# Shaping a nanobody against a bacterial dehydratase

The target is a putative pterin-4-alpha-carbinolamine dehydratase from bacteria.

Target sequence, possibly one domain of the protein: MNRLSPDEITLHMEQIHGWTRQGEALCKTYKLSGFPAAIAFVTQIGFLAEAAGHHPDIDIRYNKVTLTLTTHDAGGLTMKDFALAAAADEAMG

Starting nanobody (VHH): QVQLQESGGGLVQAGGSLRLSCAASGRTFSIKAMGWFRQAPGKEREFVAAIYLRSGRTNYADSVKGRFTISRDNAKNTVYLQMNSLKPEDTAVYYCAASAGYLLVPEEDYWGQGTQVTVSS

Folding the sequences together gives this model.
């Protein structure tokens, strides 16, 4: 999985919503209806991440879950980051 | 394997509307996303819109937001692109795409043959 070029990143950013680029990472905070919903979302993300073999940093603050995605082995963003970001958006659906 | 068939393209005046259709057939149960890309002469293919089939969530390129609407016929494995307030800049070949994943990726997805949309001034 190769590190994406700036043009490739721009193209794939259009297929995800509310994600920001922070350095070499994608970042999004989801606001859930409460803490149990936040934990349920994180659990679902855990299963999606394990199935993909690619794992986000997860920060939980009460009803807010922040996901941060990067590919450390590539030193930046890869298609794995965008695929998991899209899967997370679909999980919230 | 999945086959995609587009229809509904044509010539239209600026400010007008068209509705594109894309029917999917074959092994469609594994498809998670469908959508549209477009390619104008001399330009790279660009994302237009996507719909995610389980949730019904939609995404749009900024250039078409508010003017185009993607939708799905639940009974027919068919997606539609309603294109309103058309501009000459929308002139392109429009390609339907379908993916077993959560992103539409040109090299990995199923593609239709394309349908021409021409917007005259």
């Amino acid at each position: 999985m190769n590190r994406l070029s700036p043009d490739e990143i721009t193209l794939h950013m259009e297929q995800i919503h509310g994600w920001t680029r922070q350095g070499e990472a994608l970042c999004k905070t989801y606001k859930l209806s409460g803490f149990p919903a936040a934990i349920a979302f994180v659990t679902q993300i855990g299963f999606l991440a394990e199935a993909a073999g690619h794992h986000p940093d997860i920060d939980i603050r009460y009803n807010k879950v922040t996901l941060t995605l990067t590919t450390h082995d590539a030193g930046g963003l890869t298609m794995k980051d965008f695929a998991l970001a899209a899967a997370a958006d679909e999980a919230m659906g | 394997q999945v086959q995609l068939q587009e229809s509904g393209g044509g010539l239209v005046q600026a400010g007008g509307s068209l509705r594109l259709s894309c029917a999917a057939s074959g092994r469609t149960f594994s498809i998670k996303a469908m959508g549209w890309f477009r390619q104008a002469p001399g330009k790279e293919r660009e994302f237009v819109a996507a719909i995610y089939l389980r949730s019904g969530r939609t995404n749009y390129a900024d250039s078409v937001k508010g003017r185009f609407t993607i939708s799905r016929d639940n009974a027919k494995n068919t997606v539609y692109l309603q294109m309103n307030s058309l501009k000459p800049e929308d002139t392109a070949v429009y390609y339907c795409a379908a993916s077993a994943g959560y992103l539409l990726v040109p090299e990995e997805d199923y593609w239709g043959q394309g349908t021409q949309v021409t917007v005259s001034s």

Numbering is sequential along each chain and follows no antibody scheme. The site comprises two mostly helical stretches of the target, Asp7 to His17 and Met79 to Gly93.

At the start, binder Tyr52 and Asn59 in CDR2 hydrogen-bond to the backbone of target Gln15, while binder Ser55 and Arg57 engage target Glu90 and Asp89. In CDR3, binder Tyr102 and Leu103 cover the second stretch, and the backbone of binder Leu104 hydrogen-bonds to target Gln15. All structures and binding outcomes here are computed, with no experiment behind them.

## 1. Binder positions 29 and 109

Problem: What happens when the nanobody takes Phe29 to Ser and Asp109 to Ala?

Solution: Computed binding goes up, and this variant becomes the working design. Neither position, in CDR1 and CDR3 respectively, has a lasting contact with the target before or after. Binder Arg57 stops resting against target Gly93, but the contacts do not explain the gain.

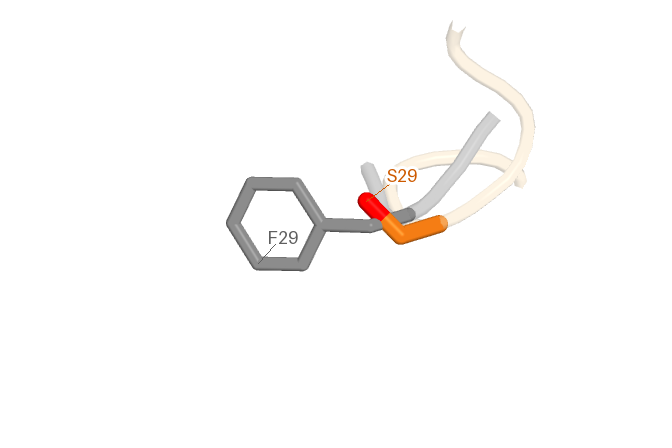
Phe29 to Ser is shown with the old side chain gray and the new one orange; target residues, blue in close-ups, are too distant to appear here. Throughout, dashed lines are the polar contacts of just the one model drawn; the discussion ignores those that don't recur across predictions.

## 2. Binder positions 52 and 104

Problem: How does the design respond to Tyr52 to Arg with Leu104 to Asn?

Solution: The pair is predicted to weaken binding greatly and is dropped. Both old residues hydrogen-bond with target Gln15, whereas the variant cannot be placed reliably on the target. Position 104 bonds through its backbone, which Asn also offers, so any harm there may come from losing a hydrophobic side chain.

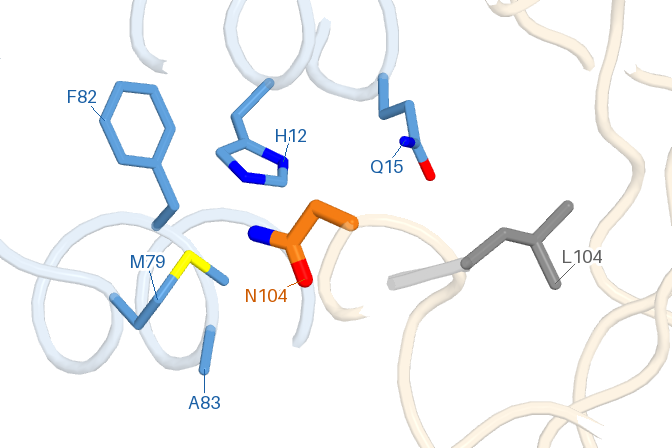
Leu104 to Asn is overlaid on the earlier pose, beside target His12, Gln15, Met79 and Phe82.

## 3. Binder positions 57, 103 and 106

Problem: What follows from Arg57 to Leu, Leu103 to Phe and Pro106 to Leu?

Solution: This variant is expected to be a weaker binder, so the working design stands. Binder Leu57 touches target Asp89 but lacks arginine's hydrogen bond to its backbone. Binder Phe103 trades target Ala83 and Ala86 for His12 and Met79, and position 106 in CDR3 lets go of target Leu11. Binder Ser55 also loses its hydrogen bond to target Glu90. Any of these losses could contribute.

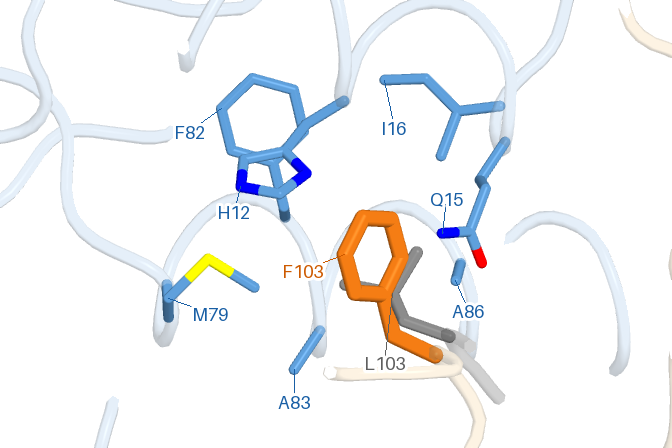
Leu103 to Phe appears among target His12, Gln15, Met79, Phe82 and Ala86.

## 4. Binder positions 59 and 103

Problem: Where do Asn59 to Gly and Leu103 to Arg take the design?

Solution: Computed binding goes down sharply, and neither is kept. No dependable complex emerges, so the reasons are inferred. Glycine has no side chain to bond with target Gln15, and arginine would bring a charge to the nonpolar patch of target Phe82, Ala83 and Ala86 that leucine covers.

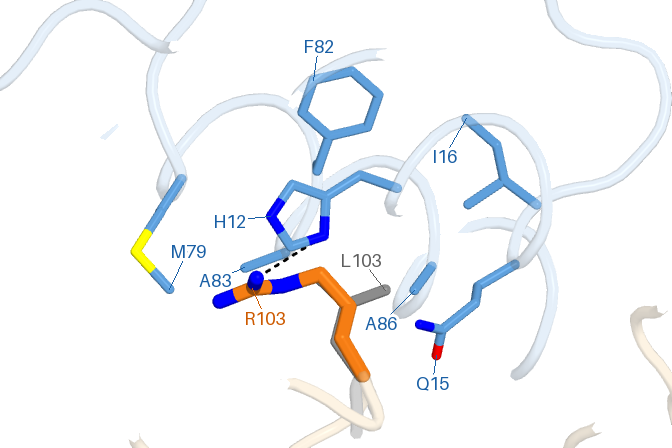
Leu103 to Arg is shown with target Gln15, Phe82, Ala83 and Ala86.

## 5. Binder positions 52 and 104

Problem: What should we expect from Tyr52 to Trp with Leu104 to Pro?

Solution: These substitutions are predicted to diminish binding severely and are discarded. The variant's placement is uncertain. Proline lacks a backbone NH, which could cost the hydrogen bond to target Gln15, and the bulkier tryptophan may not reproduce tyrosine's bond to that same residue.

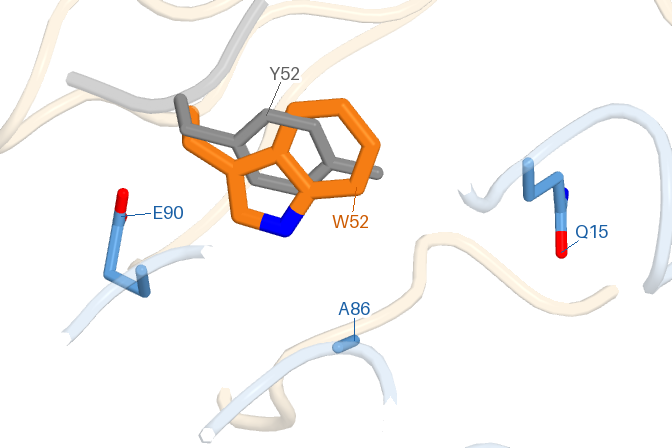
Tyr52 to Trp is drawn near target Gln15, Ala86 and Glu90.

## 6. Binder positions 99 and 103

Problem: Within CDR3, what do Ser99 to Ala and Leu103 to Gln do?

Solution: They are predicted to boost binding, and both enter the working design. Position 99 has no stable target contact either way. Where leucine only packs, binder Gln103 hydrogen-bonds to target His12 and the Gln15 backbone while lying against Met79 and Phe82. Binder Val105 also gains contact with target His12. A neutral amide plausibly suits this partly polar surface, although its effect is not isolated.

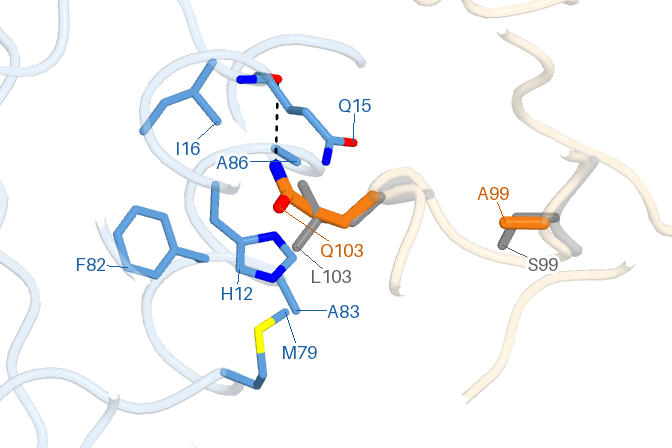
Leu103 to Gln and Ser99 to Ala appear with target His12, Gln15, Met79 and Phe82.

## 7. Binder positions 52 and 104

Problem: How does Tyr52 to Phe fare alongside Leu104 to Asp?

Solution: A much weaker binder is expected, and the working design is unchanged. No trustworthy bound arrangement is found. Phenylalanine lacks the hydroxyl available for bonding to the target Gln15 backbone, and aspartate replaces a hydrophobic residue with a negative charge at an acidic site. Either could be responsible.

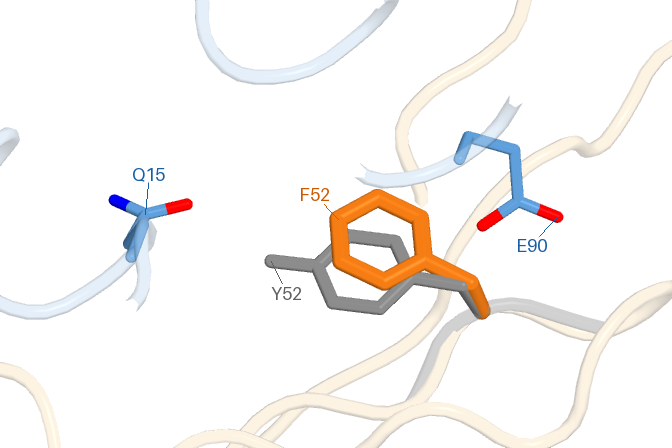
Tyr52 to Phe is superimposed on the earlier pose, near target Gln15 and Glu90.

## 8. Binder positions 54, 103 and 104

Problem: What comes of Arg54 to Tyr, Gln103 to His and Leu104 to Ser?

Solution: Computed binding falls steeply, so all three are left behind. The new contacts cannot be assigned reliably. Tyrosine cannot replace the salt bridge from binder Arg54 in CDR2 to target Glu90, histidine may miss glutamine's hydrogen bonds, and serine removes hydrophobic bulk at 104.

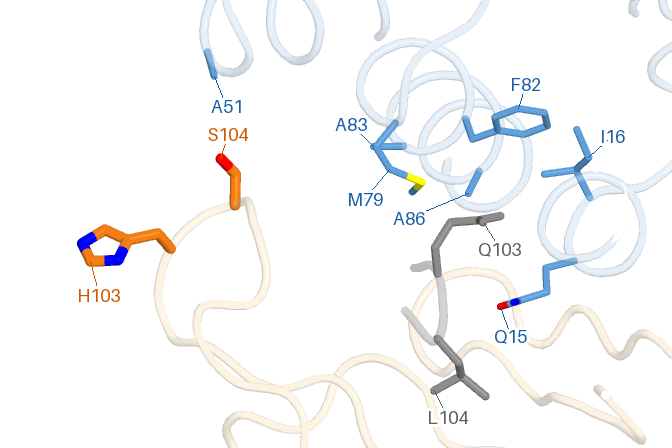
Gln103 to His and Leu104 to Ser are overlaid on the earlier pose, with target Gln15, Met79, Phe82 and Ala86.

## 9. Binder positions 54 and 103

Problem: Which way does binding move with Arg54 to His and Gln103 to Leu?

Solution: The pair is predicted to weaken binding and is not adopted. Binder His54 only grazes target Glu90, where arginine makes a salt bridge and a hydrogen bond. Binder Leu103 resumes its original packing without the bonds to target His12 and Gln15, and binder Val105 loses target His12. The missing polar contacts probably matter.

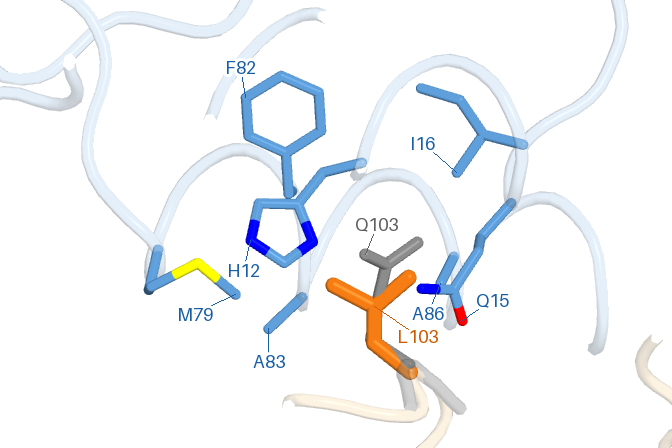
Gln103 to Leu is shown among target His12, Gln15, Phe82, Ala83 and Ala86.

## 10. Binder positions 52, 103 and 109

Problem: What is the effect of Tyr52 to Ser, Gln103 to Leu and Ala109 to Leu?

Solution: The variant is expected to be a far weaker binder and is set aside. Its position on the target is unresolved. Serine may be too short to span target Gln15 and Glu90 as tyrosine does, and leucine forfeits glutamine's hydrogen bonds. Binder Ala109 has no persistent contact to lose.

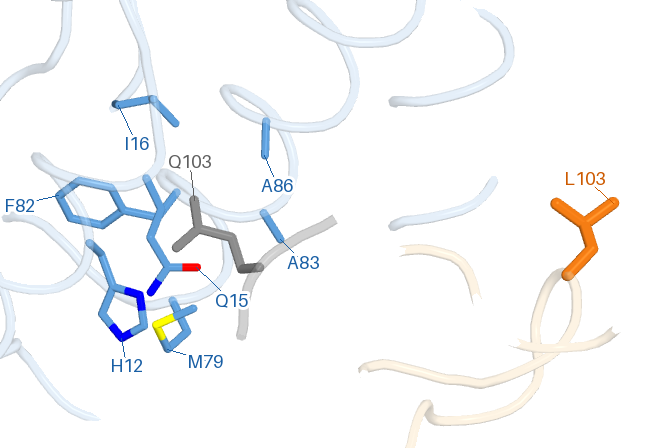
Gln103 to Leu is placed on the earlier pose, beside target His12, Gln15, Met79 and Phe82.

## 11. Binder positions 52, 100 and 105

Problem: How do Tyr52 to Arg, Ala100 to Pro and Val105 to Ile act together?

Solution: They are predicted to strengthen binding greatly, giving a new working design. Binder Arg52 keeps tyrosine's contacts with target Gln15 and Glu90, and binder Ile105 keeps valine's with target His12 and Met79. Binder Arg57 gains a hydrogen bond to the target Asp89 backbone, while binder Asn59 loses its bond to target Gln15.

These modest shifts do not explain so large a gain. Arginine may complement the acidic surface, and binder Pro100, which like alanine makes no regular target contact, may stiffen CDR3. Since arginine is accommodated here, suspicion in variant 2 shifts toward binder Asn104.

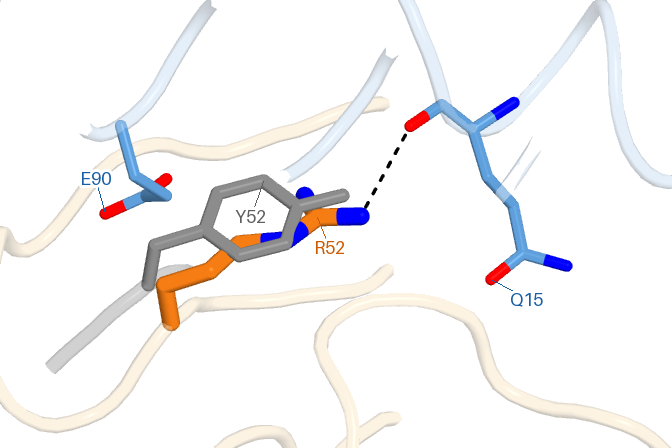
Tyr52 to Arg appears beside target Gln15 and Glu90.

## 12. Binder positions 59 and 106

Problem: What do two new charges, Asn59 to Asp and Pro106 to Lys, bring?

Solution: Computed binding goes down, and the working design stays. Binder Asp59 touches target Ile16 as well as Gln15, but binder Lys106 merely brushes target Leu11, against which proline sits. Looser hydrophobic packing, or an added acid facing an acidic site, may outweigh the new contact.

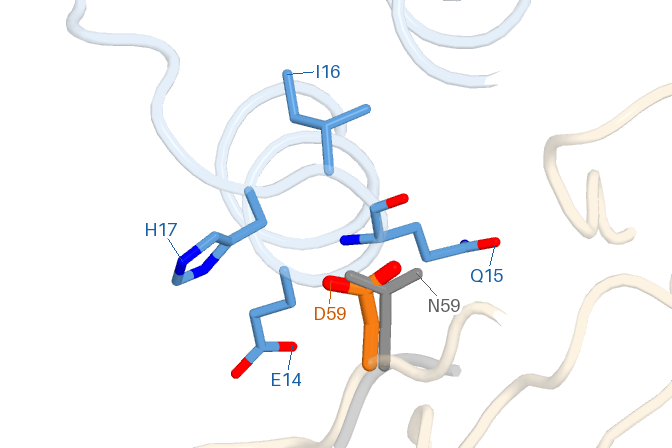
Asn59 to Asp is drawn with target Glu14, Gln15, Ile16 and His17.

## 13. Binder positions 52 and 103

Problem: What happens with two rings, Arg52 to His and Gln103 to Tyr?

Solution: The combination is predicted to diminish binding greatly and is rejected. Binder Tyr103 packs broadly and bonds to target His12, and binder His52 bonds to target Glu90. Yet both positions lose their hydrogen bonds to the target Gln15 backbone, and binder framework residues Phe37 and Phe47 leave target Leu11. The large tyrosine may push the nanobody out of register, so more local contact need not mean a better interface.

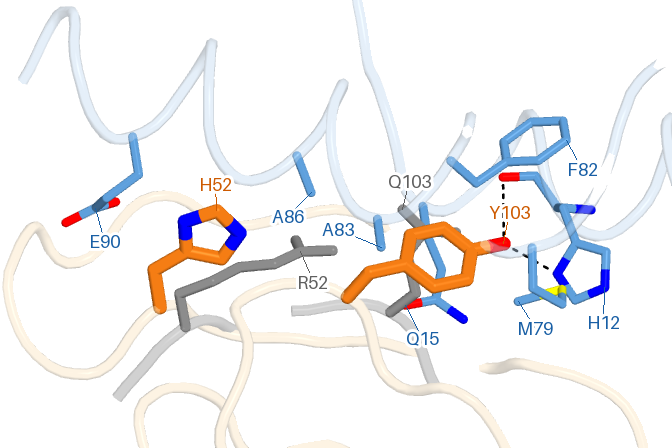
Gln103 to Tyr and Arg52 to His appear with target His12, Gln15, Phe82 and Glu90.

## 14. Binder positions 55 and 105

Problem: How does the design take Ser55 to Lys with Ile105 to Val?

Solution: Computed binding is about level, and the working design is retained. Binder Lys55 bonds to the backbone of target Glu90, replacing serine's bond to that residue. Valine touches target His12 and Met79 just as isoleucine does, though binder Arg57 loses its bond to target Asp89. Both substitutions may be tolerated, or their effects may cancel.

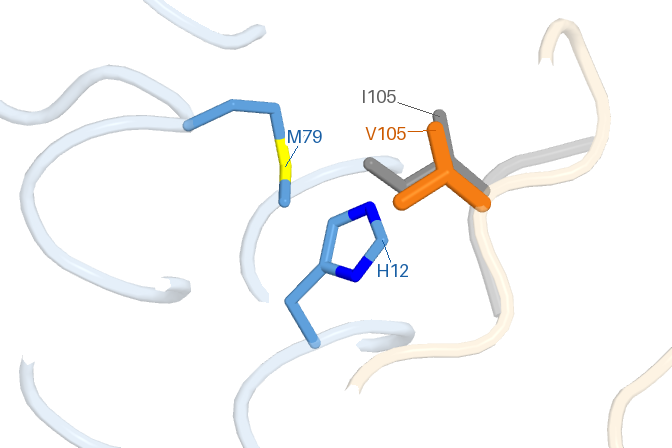
Ile105 to Val is shown against target His12 and Met79.

## 15. Binder positions 59, 104 and 105

Problem: What results from Asn59 to Tyr, Leu104 to Met and Ile105 to His?

Solution: This variant is expected to be a stronger binder and becomes the working design. Binder Tyr59 extends its position's reach from target Gln15 to Ile16 and His17. Binder Met104 stays hydrophobic and preserves the backbone bond to target Gln15. Binder His105 keeps isoleucine's contacts, touches target Glu8 and hydrogen-bonds to target His12. Binder Arg52 also gains a salt bridge to target Glu90. The credit cannot be divided among the three substitutions.

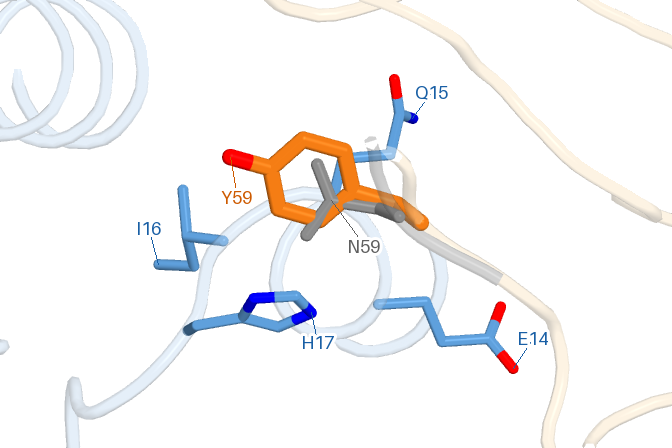
Asn59 to Tyr is drawn beside target Glu14, Gln15, Ile16 and His17.

## 16. Binder positions 102, 103 and 106

Problem: Where do Tyr102 to Pro, Gln103 to Asp and Pro106 to Glu lead?

Solution: Computed binding drops heavily, and none is carried forward. No credible docking remains to inspect. Proline removes the ring covering target Ala86, Ala87 and Glu90. The two acids would lie near target Phe82 and Leu11, where nonpolar neighbors and the site's negative charge probably disfavor them.

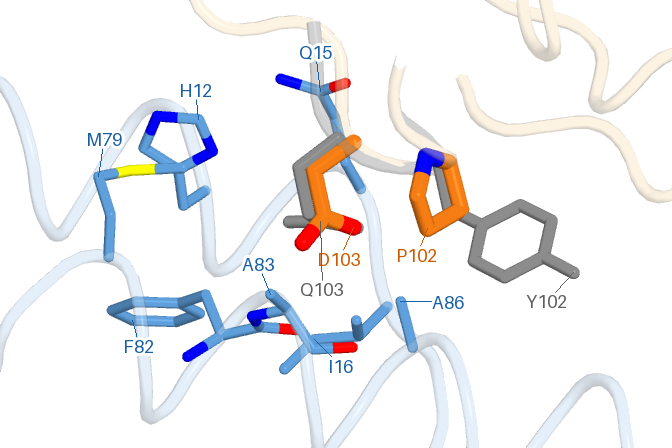
Gln103 to Asp and Tyr102 to Pro are overlaid on the earlier pose, with target His12, Gln15, Phe82 and Ala86.

## What this target wants from a binder

The best design is variant 15, predicted to bind far more strongly than the start, with a confidently modelled interface.

Final sequence: QVQLQESGGGLVQAGGSLRLSCAASGRTSSIKAMGWFRQAPGKEREFVAAIRLRSGRTYYADSVKGRFTISRDNAKNTVYLQMNSLKPEDTAVYYCAAAPGYQMHPEEAYWGQGTQVTVSS

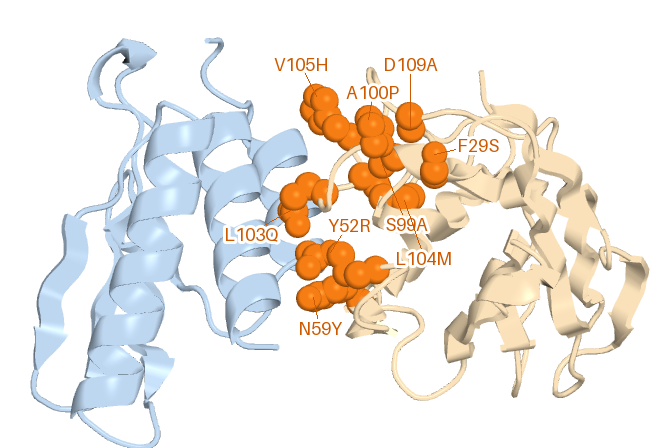
The final complex shows the target in pale blue and the binder in pale orange, with side chains that differ from the start as orange spheres.

The predictions favor hydrogen bonds around target His12 and Gln15, supplied by binder Arg52, Gln103, His105 and the backbone at 104, a position that suits hydrophobic Leu or Met. Binder Arg52, Ser55 and Arg57 offer positive charge or hydrogen bonds to target Asp89 and Glu90. Rings provide the surrounding packing: binder Tyr59 on target Gln15 to His17, binder Tyr102 on target Ala86 and Ala87, and binder Phe37, Phe47 and Pro106 on target Leu11.

The predictions disfavor variants with charged or aromatic residues at binder position 103, polar residues or proline at 104, or a replacement for Pro106. Because every variant combines substitutions, these preferences remain inferences from recurring patterns.